# Reading an antibody interface on a KaiB-family protein, swap by swap

The binder here covers a mixed surface: flexible loops near the target's N-terminus, a second loop in mid-chain, strand segments and a few helix residues. Acidic side chains, arginines and small greasy patches sit close together, so charge, size and polarity all matter. The target is a circadian clock KaiB family protein from an Actinomycetota bacterium, and the binder is an antibody Fv made of VH and VL.

The structures are computed models, and whether each swap helps or hurts binding is likewise a computational prediction that no experiment has confirmed. Each design is compared with the baseline, the best design so far. Numbering runs sequentially along each chain.

Target: MNVGDEMATYSYRIYVVANRPSSRAALDNLRALCEASVPGDYELEVVDVLHQPDRAEVARIMVTPTVVKLAPLPRRRVIGDLSDRRLAAIALDLFGHEDEATRGGMR

Starting baseline: VH: QVQLVQSGAEVKKPGASVKVSCKASGYDIEYTWIHWVRQAPGQGLEWIGKIFAGNGVTHFNQKFEDRATLTVDRSTSTVYMELSSLRSEDTAVYYCAKLGGAESHYWGQGTTVTVSS VL: DIQMTQSPSSLSASVGDRVTITCRTSGNIHNLLAWYQQKPGKAPKLLIYNAAFLADAVPSRFSGSGSGTDYTLTISSLQPEDFATYYCQHFTRRSTTFGGGTKVEIK

Modelled complex:
Amino acid sequence: MNVGDEMATYSYRIYVVANRPSSRAALDNLRALCEASVPGDYELEVVDVLHQPDRAEVARIMVTPTVVKLAPLPRRRVIGDLSDRRLAAIALDLFGHEDEATRGGMR
Amino acid sequence: QVQLVQSGAEVKKPGASVKVSCKASGYDIEYTWIHWVRQAPGQGLEWIGKIFAGNGVTHFNQKFEDRATLTVDRSTSTVYMELSSLRSEDTAVYYCAKLGGAESHYWGQGTTVTVSS
Amino acid sequence: DIQMTQSPSSLSASVGDRVTITCRTSGNIHNLLAWYQQKPGKAPKLLIYNAAFLADAVPSRFSGSGSGTDYTLTISSLQPEDFATYYCQHFTRRSTTFGGGTKVEIK
């Protein structure tokens, strides 16, 4: 078993209502966290709940924006615009992928 | 509506190259991997490779690494797969697809490439 | 690279039967496995992701299970529309591999 090289791409989904400021902020913050922590090793999917309401209903999304980590396990779910980037990074398993010298630049 | 729309069918001679396009609409491809998968008549699915649309980084099935090229035009949200030095066994339907750990997967309609003398 | 062995290559079953398809891997893939259904002339359709999670709009008679190197797709009560070829798929950071497929024939 090849550890490290066989780690999954980090997969996130964000449920939004398009054009709301909080949804745009959440997407921007999520993108920034992924680029800081796992550049080239992630993918993001945006679900506009107005255009795809069945998908939000099946996932039991009650509030937008909501971010879900789908892979690697375990799954995580965070509600809100991710404005506290440090707390969001911990909650979404995006903390600790940089060396100590650059940790202070993460928001 | 999310769509991956591929270019039309191609007929090629052995030794030629083919370039298939895959245009994404209805979602932001910048931070997604686009995969290429083929299926010869009556056969299973065979992964060719993938490209990260945001920066052009690629990974390939070793079988295709010396003949396949993947590129992206971010301004048109279009991914391209080129396969060179074609042989008759390259006759297949070629798909682009958004795959991975997320539940939502999107497949192009497929592009038939026929290689015959 | 991870090798995948899907079995059986084909099977025949009656409507109402419980059908089990297996996918074995050469090393631990940490549940990074999906199951697809493909009908003739159509692109594959996702059934199961992350080994056990049911995709949107997929009937609950489909389920995925397994861990480590052994994974199964189960159809609890086979229906006429389930005639198709089924593929397992594993992915890593750098690659994707499909199983050889299982053709399910009714009767």

## VH E103S

This design swaps E103 in CDR-H3 for serine, and is computed to be unfavorable. The baseline stays. In the baseline, E103 makes only slight contact with target R13; S103 has no dependable placement. Serine removes a negative charge near an arginine, but so light a contact does not fully explain the drop.

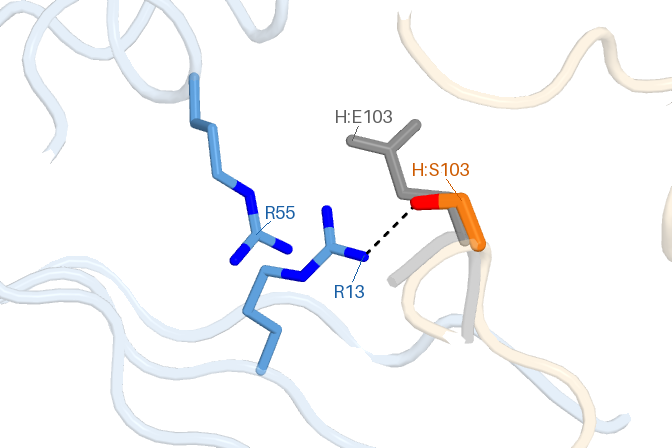
VH E103S beside target R13 and R55, with the old side chain in gray, the new one in orange and target residues in blue. The close-ups each come from a single predicted structure, whose polar contacts are dashed; a bond that most other predictions lack is treated as absent in the text.

## VH S104A with VL R93E

One swap removes a hydroxyl in CDR-H3 and the other reverses a charge in CDR-L3. Predicted affinity is much lower, so neither is kept. S104 hydrogen-bonds to target E45, which alanine's side chain cannot do. R93 forms a salt bridge with target D41, lies against M7 and pairs with M7 backbone to backbone. Glutamate would probably repel D41. Neither new residue is placed reliably, and the pair cannot be separated.

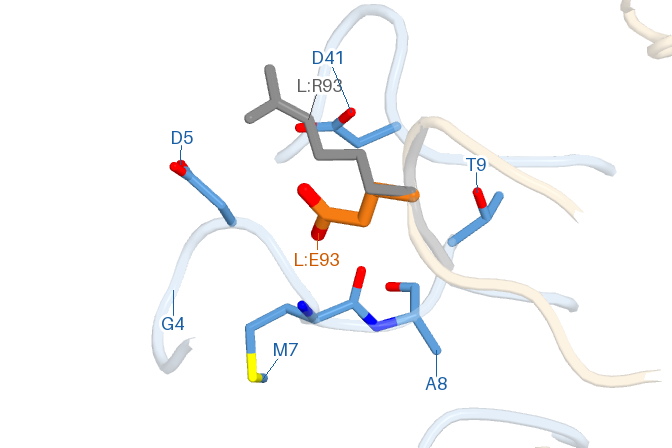
VL R93E, laid onto the earlier design's pose, near target G4, D5, M7, A8, T9 and D41.

## VH T32D

T32 in CDR-H1 becomes aspartate. The swap is computed to be strongly unfavorable, and the baseline is unchanged. T32 lightly touches target E43 and L44, while D32 has no trustworthy position. A likely reason is repulsion between the new acid and E43.

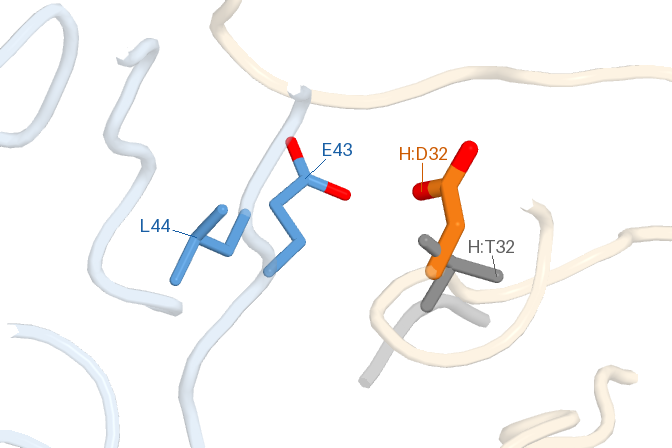
VH T32D next to target E43 and L44.

## VL F53V

Here F53 in CDR-L2 becomes the smaller valine. Predicted affinity is essentially unchanged, and the baseline keeps F53. Neither side chain holds a steady contact with the target in these models, which fits the flat result.

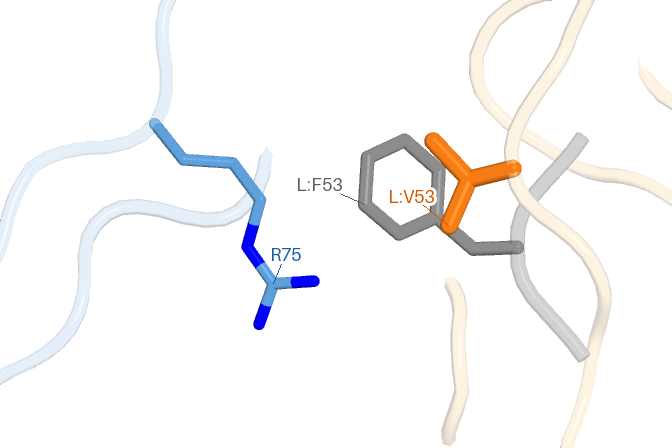
VL F53V, with target R75 drawn.

## VH T32F with VL F53Y

T32 now becomes a large aromatic, while F53 gains a hydroxyl as tyrosine. Predicted affinity falls a long way, and the baseline stands. T32 has its light contacts with target E43 and L44 to lose; F53 has no steady contact. Phenylalanine may be too bulky for the space at position 32, but the two swaps arrive together and neither is placed with confidence.

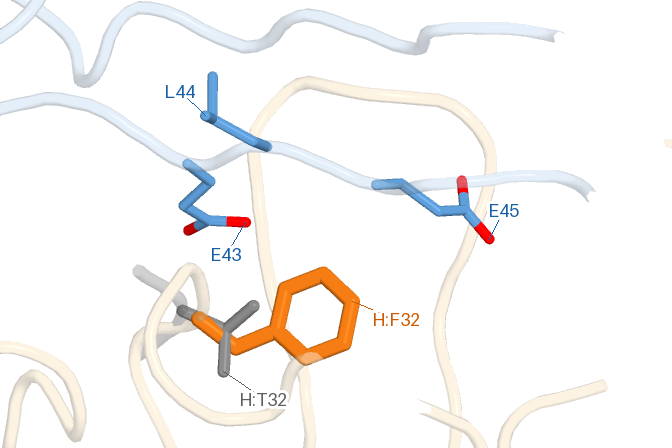
VH T32F near target E43, L44 and E45.

## VH F52W with VL R93Y

This design enlarges an aromatic in CDR-H2 and replaces the CDR-L3 arginine with tyrosine. It is computed to be highly unfavorable, and both swaps are dropped. F52 rests against target Y42, and R93 holds its salt bridge with D41 and its contacts with M7. Tyrosine cannot supply the positive charge facing D41, a plausible part of the loss. With no reliable pose for either newcomer, W52's share stays unknown.

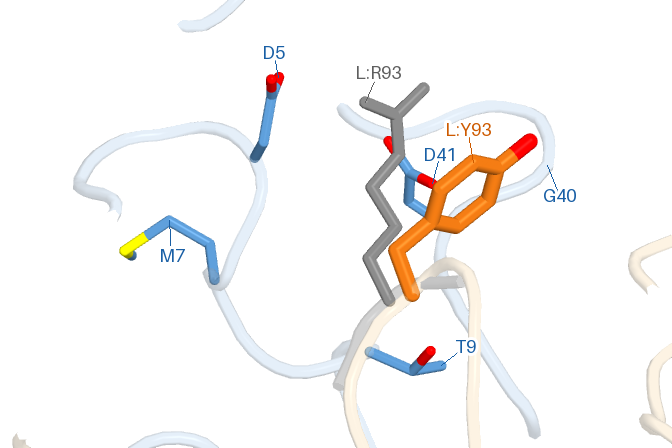
VL R93Y, laid onto the earlier design's pose, near target D5, M7, T9, G40 and D41.

## VH V57K with VH A102G

V57 in CDR-H2 becomes lysine, and A102 in CDR-H3 loses its methyl group. Predicted affinity is higher, so both swaps enter the baseline. V57 has no steady contact, whereas K57 lightly touches target G40. A102 sits against L70; G102 keeps only a faint contact with L70 and S11, while the backbone of neighboring G101 gains a hydrogen bond to S11. The smaller glycine may let the loop settle closer, though the gain cannot be divided between the swaps.

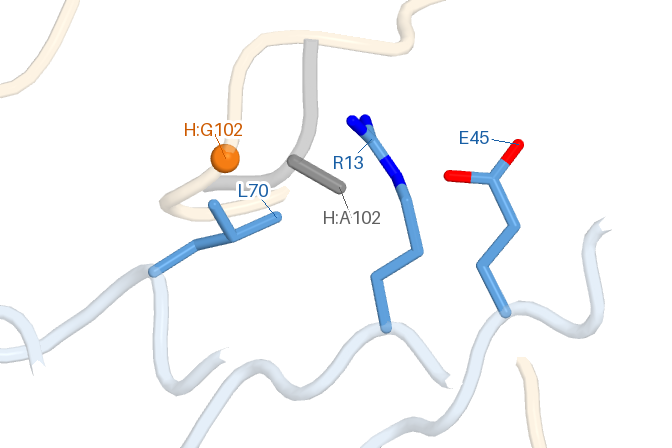
VH A102G near target R13, E45 and L70.

## VL F53E with VL R93W

Both swaps are in VL: an acid replaces F53, and tryptophan replaces R93. The design is computed to be unfavorable, and the baseline holds. In the updated baseline F53 lies against target L73 and R75; E53 only grazes L73. R93 has a salt bridge with D41 and a side-chain hydrogen bond to the backbone of G4. W93 loses both, yet keeps the backbone pairing with M7 and touches M7 and D41. Surface contact without the positive charge is probably a poor substitute, but E53 may share the blame.

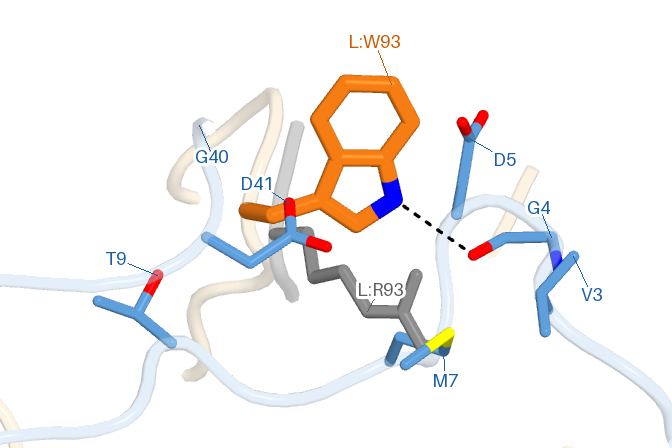
VL R93W among target V3, G4, D5, M7, T9, G40 and D41.

## VH Y31L with VH E103A

Y31 in CDR-H1 becomes leucine, and E103 in CDR-H3 becomes alanine. Predicted affinity barely moves, and neither swap is adopted. L31 keeps the contacts with target R31 and L44 and the backbone pairing with L44, losing only Y42. A103 gives up a salt bridge with R13 for faint contact with R13 and L70. Leucine's greasy bulk probably replaces much of tyrosine's packing; whether one swap offsets the other is unresolved.

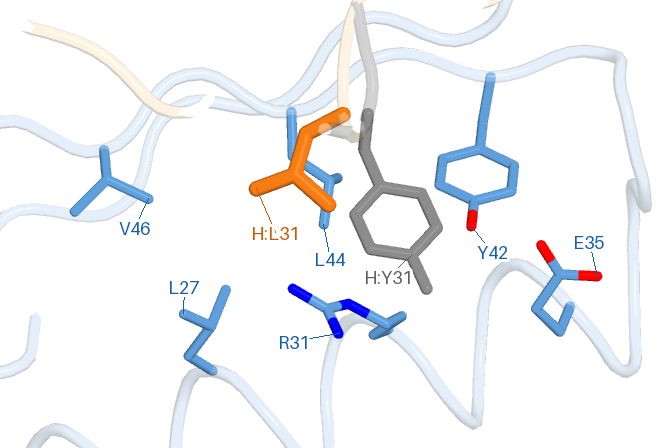
VH Y31L near target L27, R31, E35, Y42, L44 and V46.

## VH Y106F with VL R93E

Y106 loses its hydroxyl, and R93 again becomes glutamate. Predicted affinity is far lower, so the baseline remains. Y106 hydrogen-bonds to target E45 and R55, which phenylalanine's side chain cannot do. R93E again sets an acid toward D41, where repulsion is likely. Neither replacement has a dependable pose, and the design does not show which swap costs more.

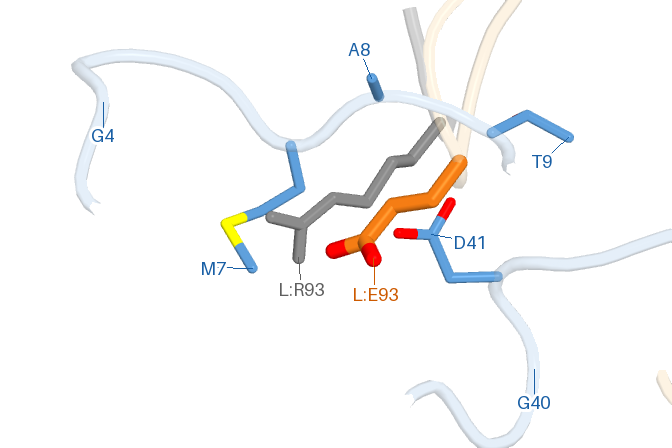
VL R93E near target G4, M7, A8, T9, G40 and D41.

## VL N50F with VL R93T

An aromatic replaces N50 in CDR-L2, and a short polar residue replaces R93. The pair is computed to be severely unfavorable, and neither is retained. N50's side chain hydrogen-bonds to the backbone of target L70 and touches L73. Phenylalanine cannot make that side-chain bond, and threonine lacks the charge that R93 offers D41. Either loss could matter; the model places neither new side chain confidently.

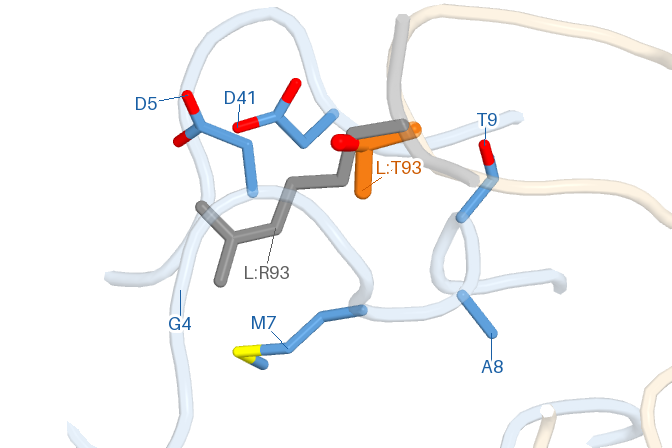
VL R93T near target G4, D5, M7, A8, T9 and D41.

## VH F52K with VL F53W

F52 becomes a charged lysine, while F53 becomes a larger aromatic. Predicted affinity is lower, and the baseline is kept. K52 trades the packing against target Y42 for side-chain hydrogen bonds to the backbone of G40 and Y42. W53 still covers L73 and R75. Elsewhere, VH Y31 loses Y42 and VH E103 loses its packing on R13. Losing an aromatic beside Y42 may hurt, but the swaps are not isolated.

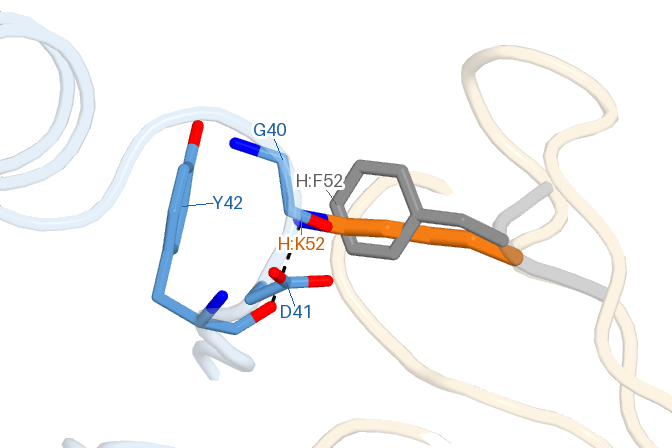
VH F52K near target G40, D41 and Y42.

## VH G102L with VH E103R

Two neighbors in CDR-H3 change: G102 gains a large greasy side chain, and E103 reverses its charge. Predicted affinity drops sharply, and the baseline is untouched. G102 only skims target S11 and L70, while E103 has a salt bridge with R13. Arginine facing arginine should repel, and leucine may crowd the loop. Neither has a reliable placement, so the damage cannot be assigned.

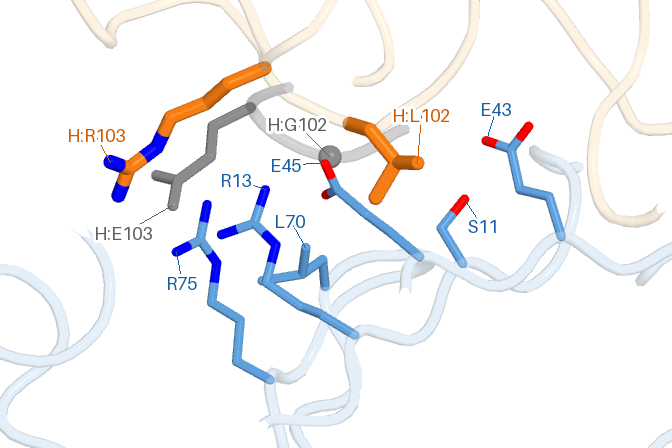
VH G102L and E103R near target S11, R13, E43, E45, L70 and R75.

## VL T92G

T92 in CDR-L3 becomes glycine. This swap is computed to be favorable, and it joins the baseline. T92 rests on target D5 and E6; G92 gives up that contact, but its backbone hydrogen-bonds to T9. VH K57 now sits against G40 and VL R93 against M7, while VH E103 loses its packing on R13 and VH Y106 its bond to E45. Removing the side chain may relieve crowding.

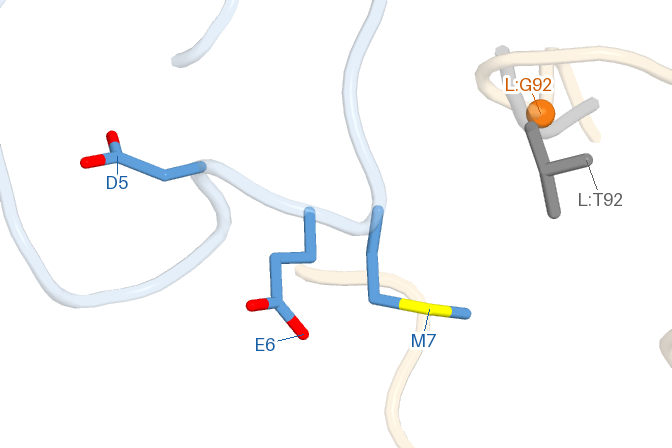
VL T92G near target D5, E6 and M7.

## VH W33S with VL L32A

Two bulky residues shrink: W33 in CDR-H1 to serine, and L32 in CDR-L1 to alanine. Predicted affinity is much higher, and both become part of the baseline. W33's side-chain bond to the backbone of target Y42 gives way to a backbone bond from S33 to E43. A32 keeps A8 but loses P72. VH T32 now meets E43, F52 reaches G40, and K57's side chain bonds to the backbone of P39. Several VL contacts with G4 and M7 disappear. Less bulk may allow a better overall fit, but the swaps share the credit.

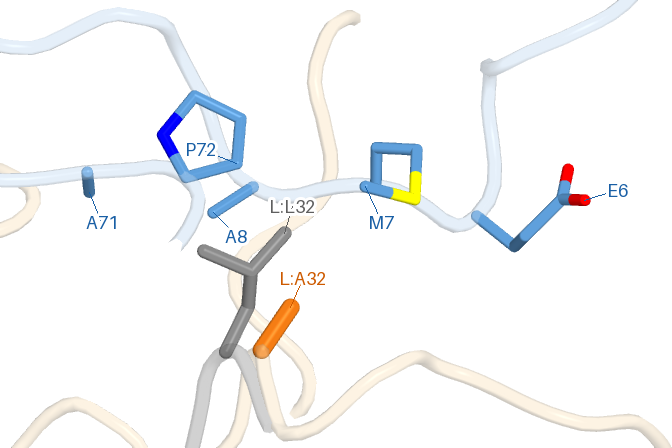
VL L32A near target E6, M7, A8, A71 and P72.

## VL G92T

G92 returns to threonine on the updated baseline. Predicted affinity is lower, so glycine stays. T92 actually gains side-chain contacts with target D5, E6 and M7, and the backbone bond to T9 survives. Yet neighboring VL H90 loses its packing on E6 and its bond to that residue's backbone. The added side chain probably disturbs its neighbor.

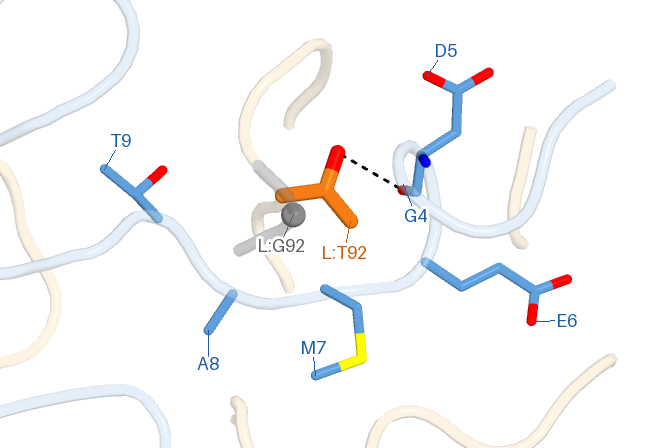
VL G92T near target G4, D5, E6, M7, A8 and T9.

## VH T32S

T32 loses a methyl group as serine. Predicted affinity is about level, and the baseline keeps threonine. T32 lies against target E43; S32 touches E43 and Y42 only lightly. Both are small and uncharged, which probably explains why they are interchangeable.

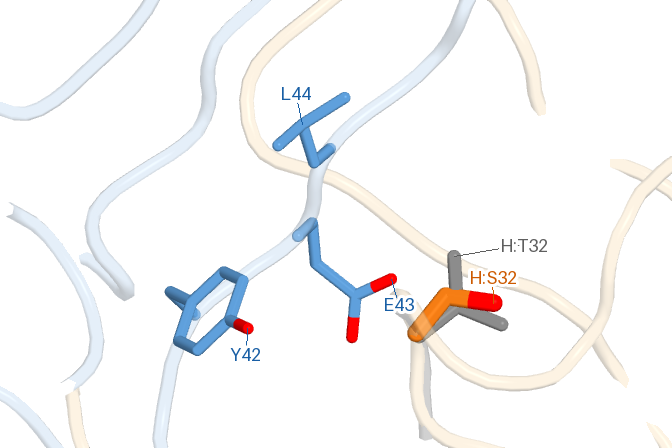
VH T32S near target Y42, E43 and L44.

## The best design and what this target wants

The overall best combines VH W33S, V57K and A102G with VL L32A and T92G. Its predicted affinity is far higher than the starting design's.

Final design: VH: QVQLVQSGAEVKKPGASVKVSCKASGYDIEYTSIHWVRQAPGQGLEWIGKIFAGNGKTHFNQKFEDRATLTVDRSTSTVYMELSSLRSEDTAVYYCAKLGGGESHYWGQGTTVTVSS VL: DIQMTQSPSSLSASVGDRVTITCRTSGNIHNALAWYQQKPGKAPKLLIYNAAFLADAVPSRFSGSGSGTDYTLTISSLQPEDFATYYCQHFGRRSTTFGGGTKVEIK

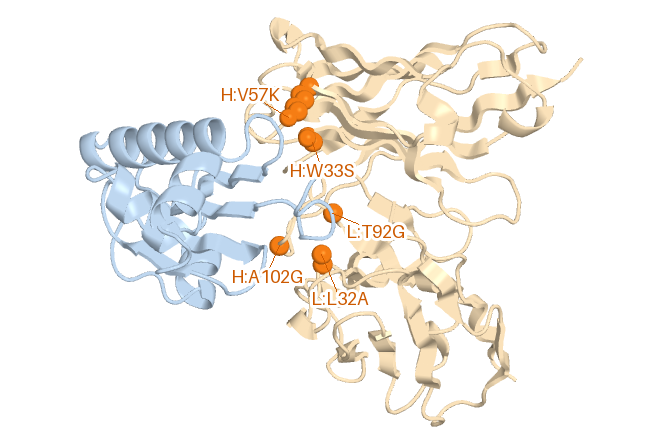
The whole final complex, with the target in pale blue, the binder in pale orange and side chains that differ from the start as orange spheres.

The predictions favor a positive charge from the binder around target D41. In the final model VH K57 and VL R94 both form salt bridges there. VL R93 now contributes backbone bonds to M7 and T9 instead, yet every design that replaces it scores lower. Each also carries a second swap, so keeping R93 is prudent rather than proven.

Small residues are favored at VL position 92, where glycine beats threonine in both direct comparisons. Serine at VH 33, alanine at VL 32 and glycine at VH 102 belong to favorable pairs, so their separate worth is uncertain. At VH 32, stay small and uncharged: threonine and serine are level, aspartate is strongly unfavorable, and phenylalanine fails in a paired design.

Keep an aromatic at VH 52 against Y42, preferably the original phenylalanine, and polar groups at VH S104 and Y106 near E45 and R55. VL N50 suits the backbone of L70. These lessons also rest on paired swaps. VL F53 covers L73 and R75 in the final model, but valine matches it in the starting background. VH E103 faces R13, where serine is unfavorable alone but alanine is neutral alongside Y31L; an acid is a reasonable choice, not a firm requirement.

Above all, avoid acids facing D41 or E43, a positive charge facing R13, and extra bulk in tight loops.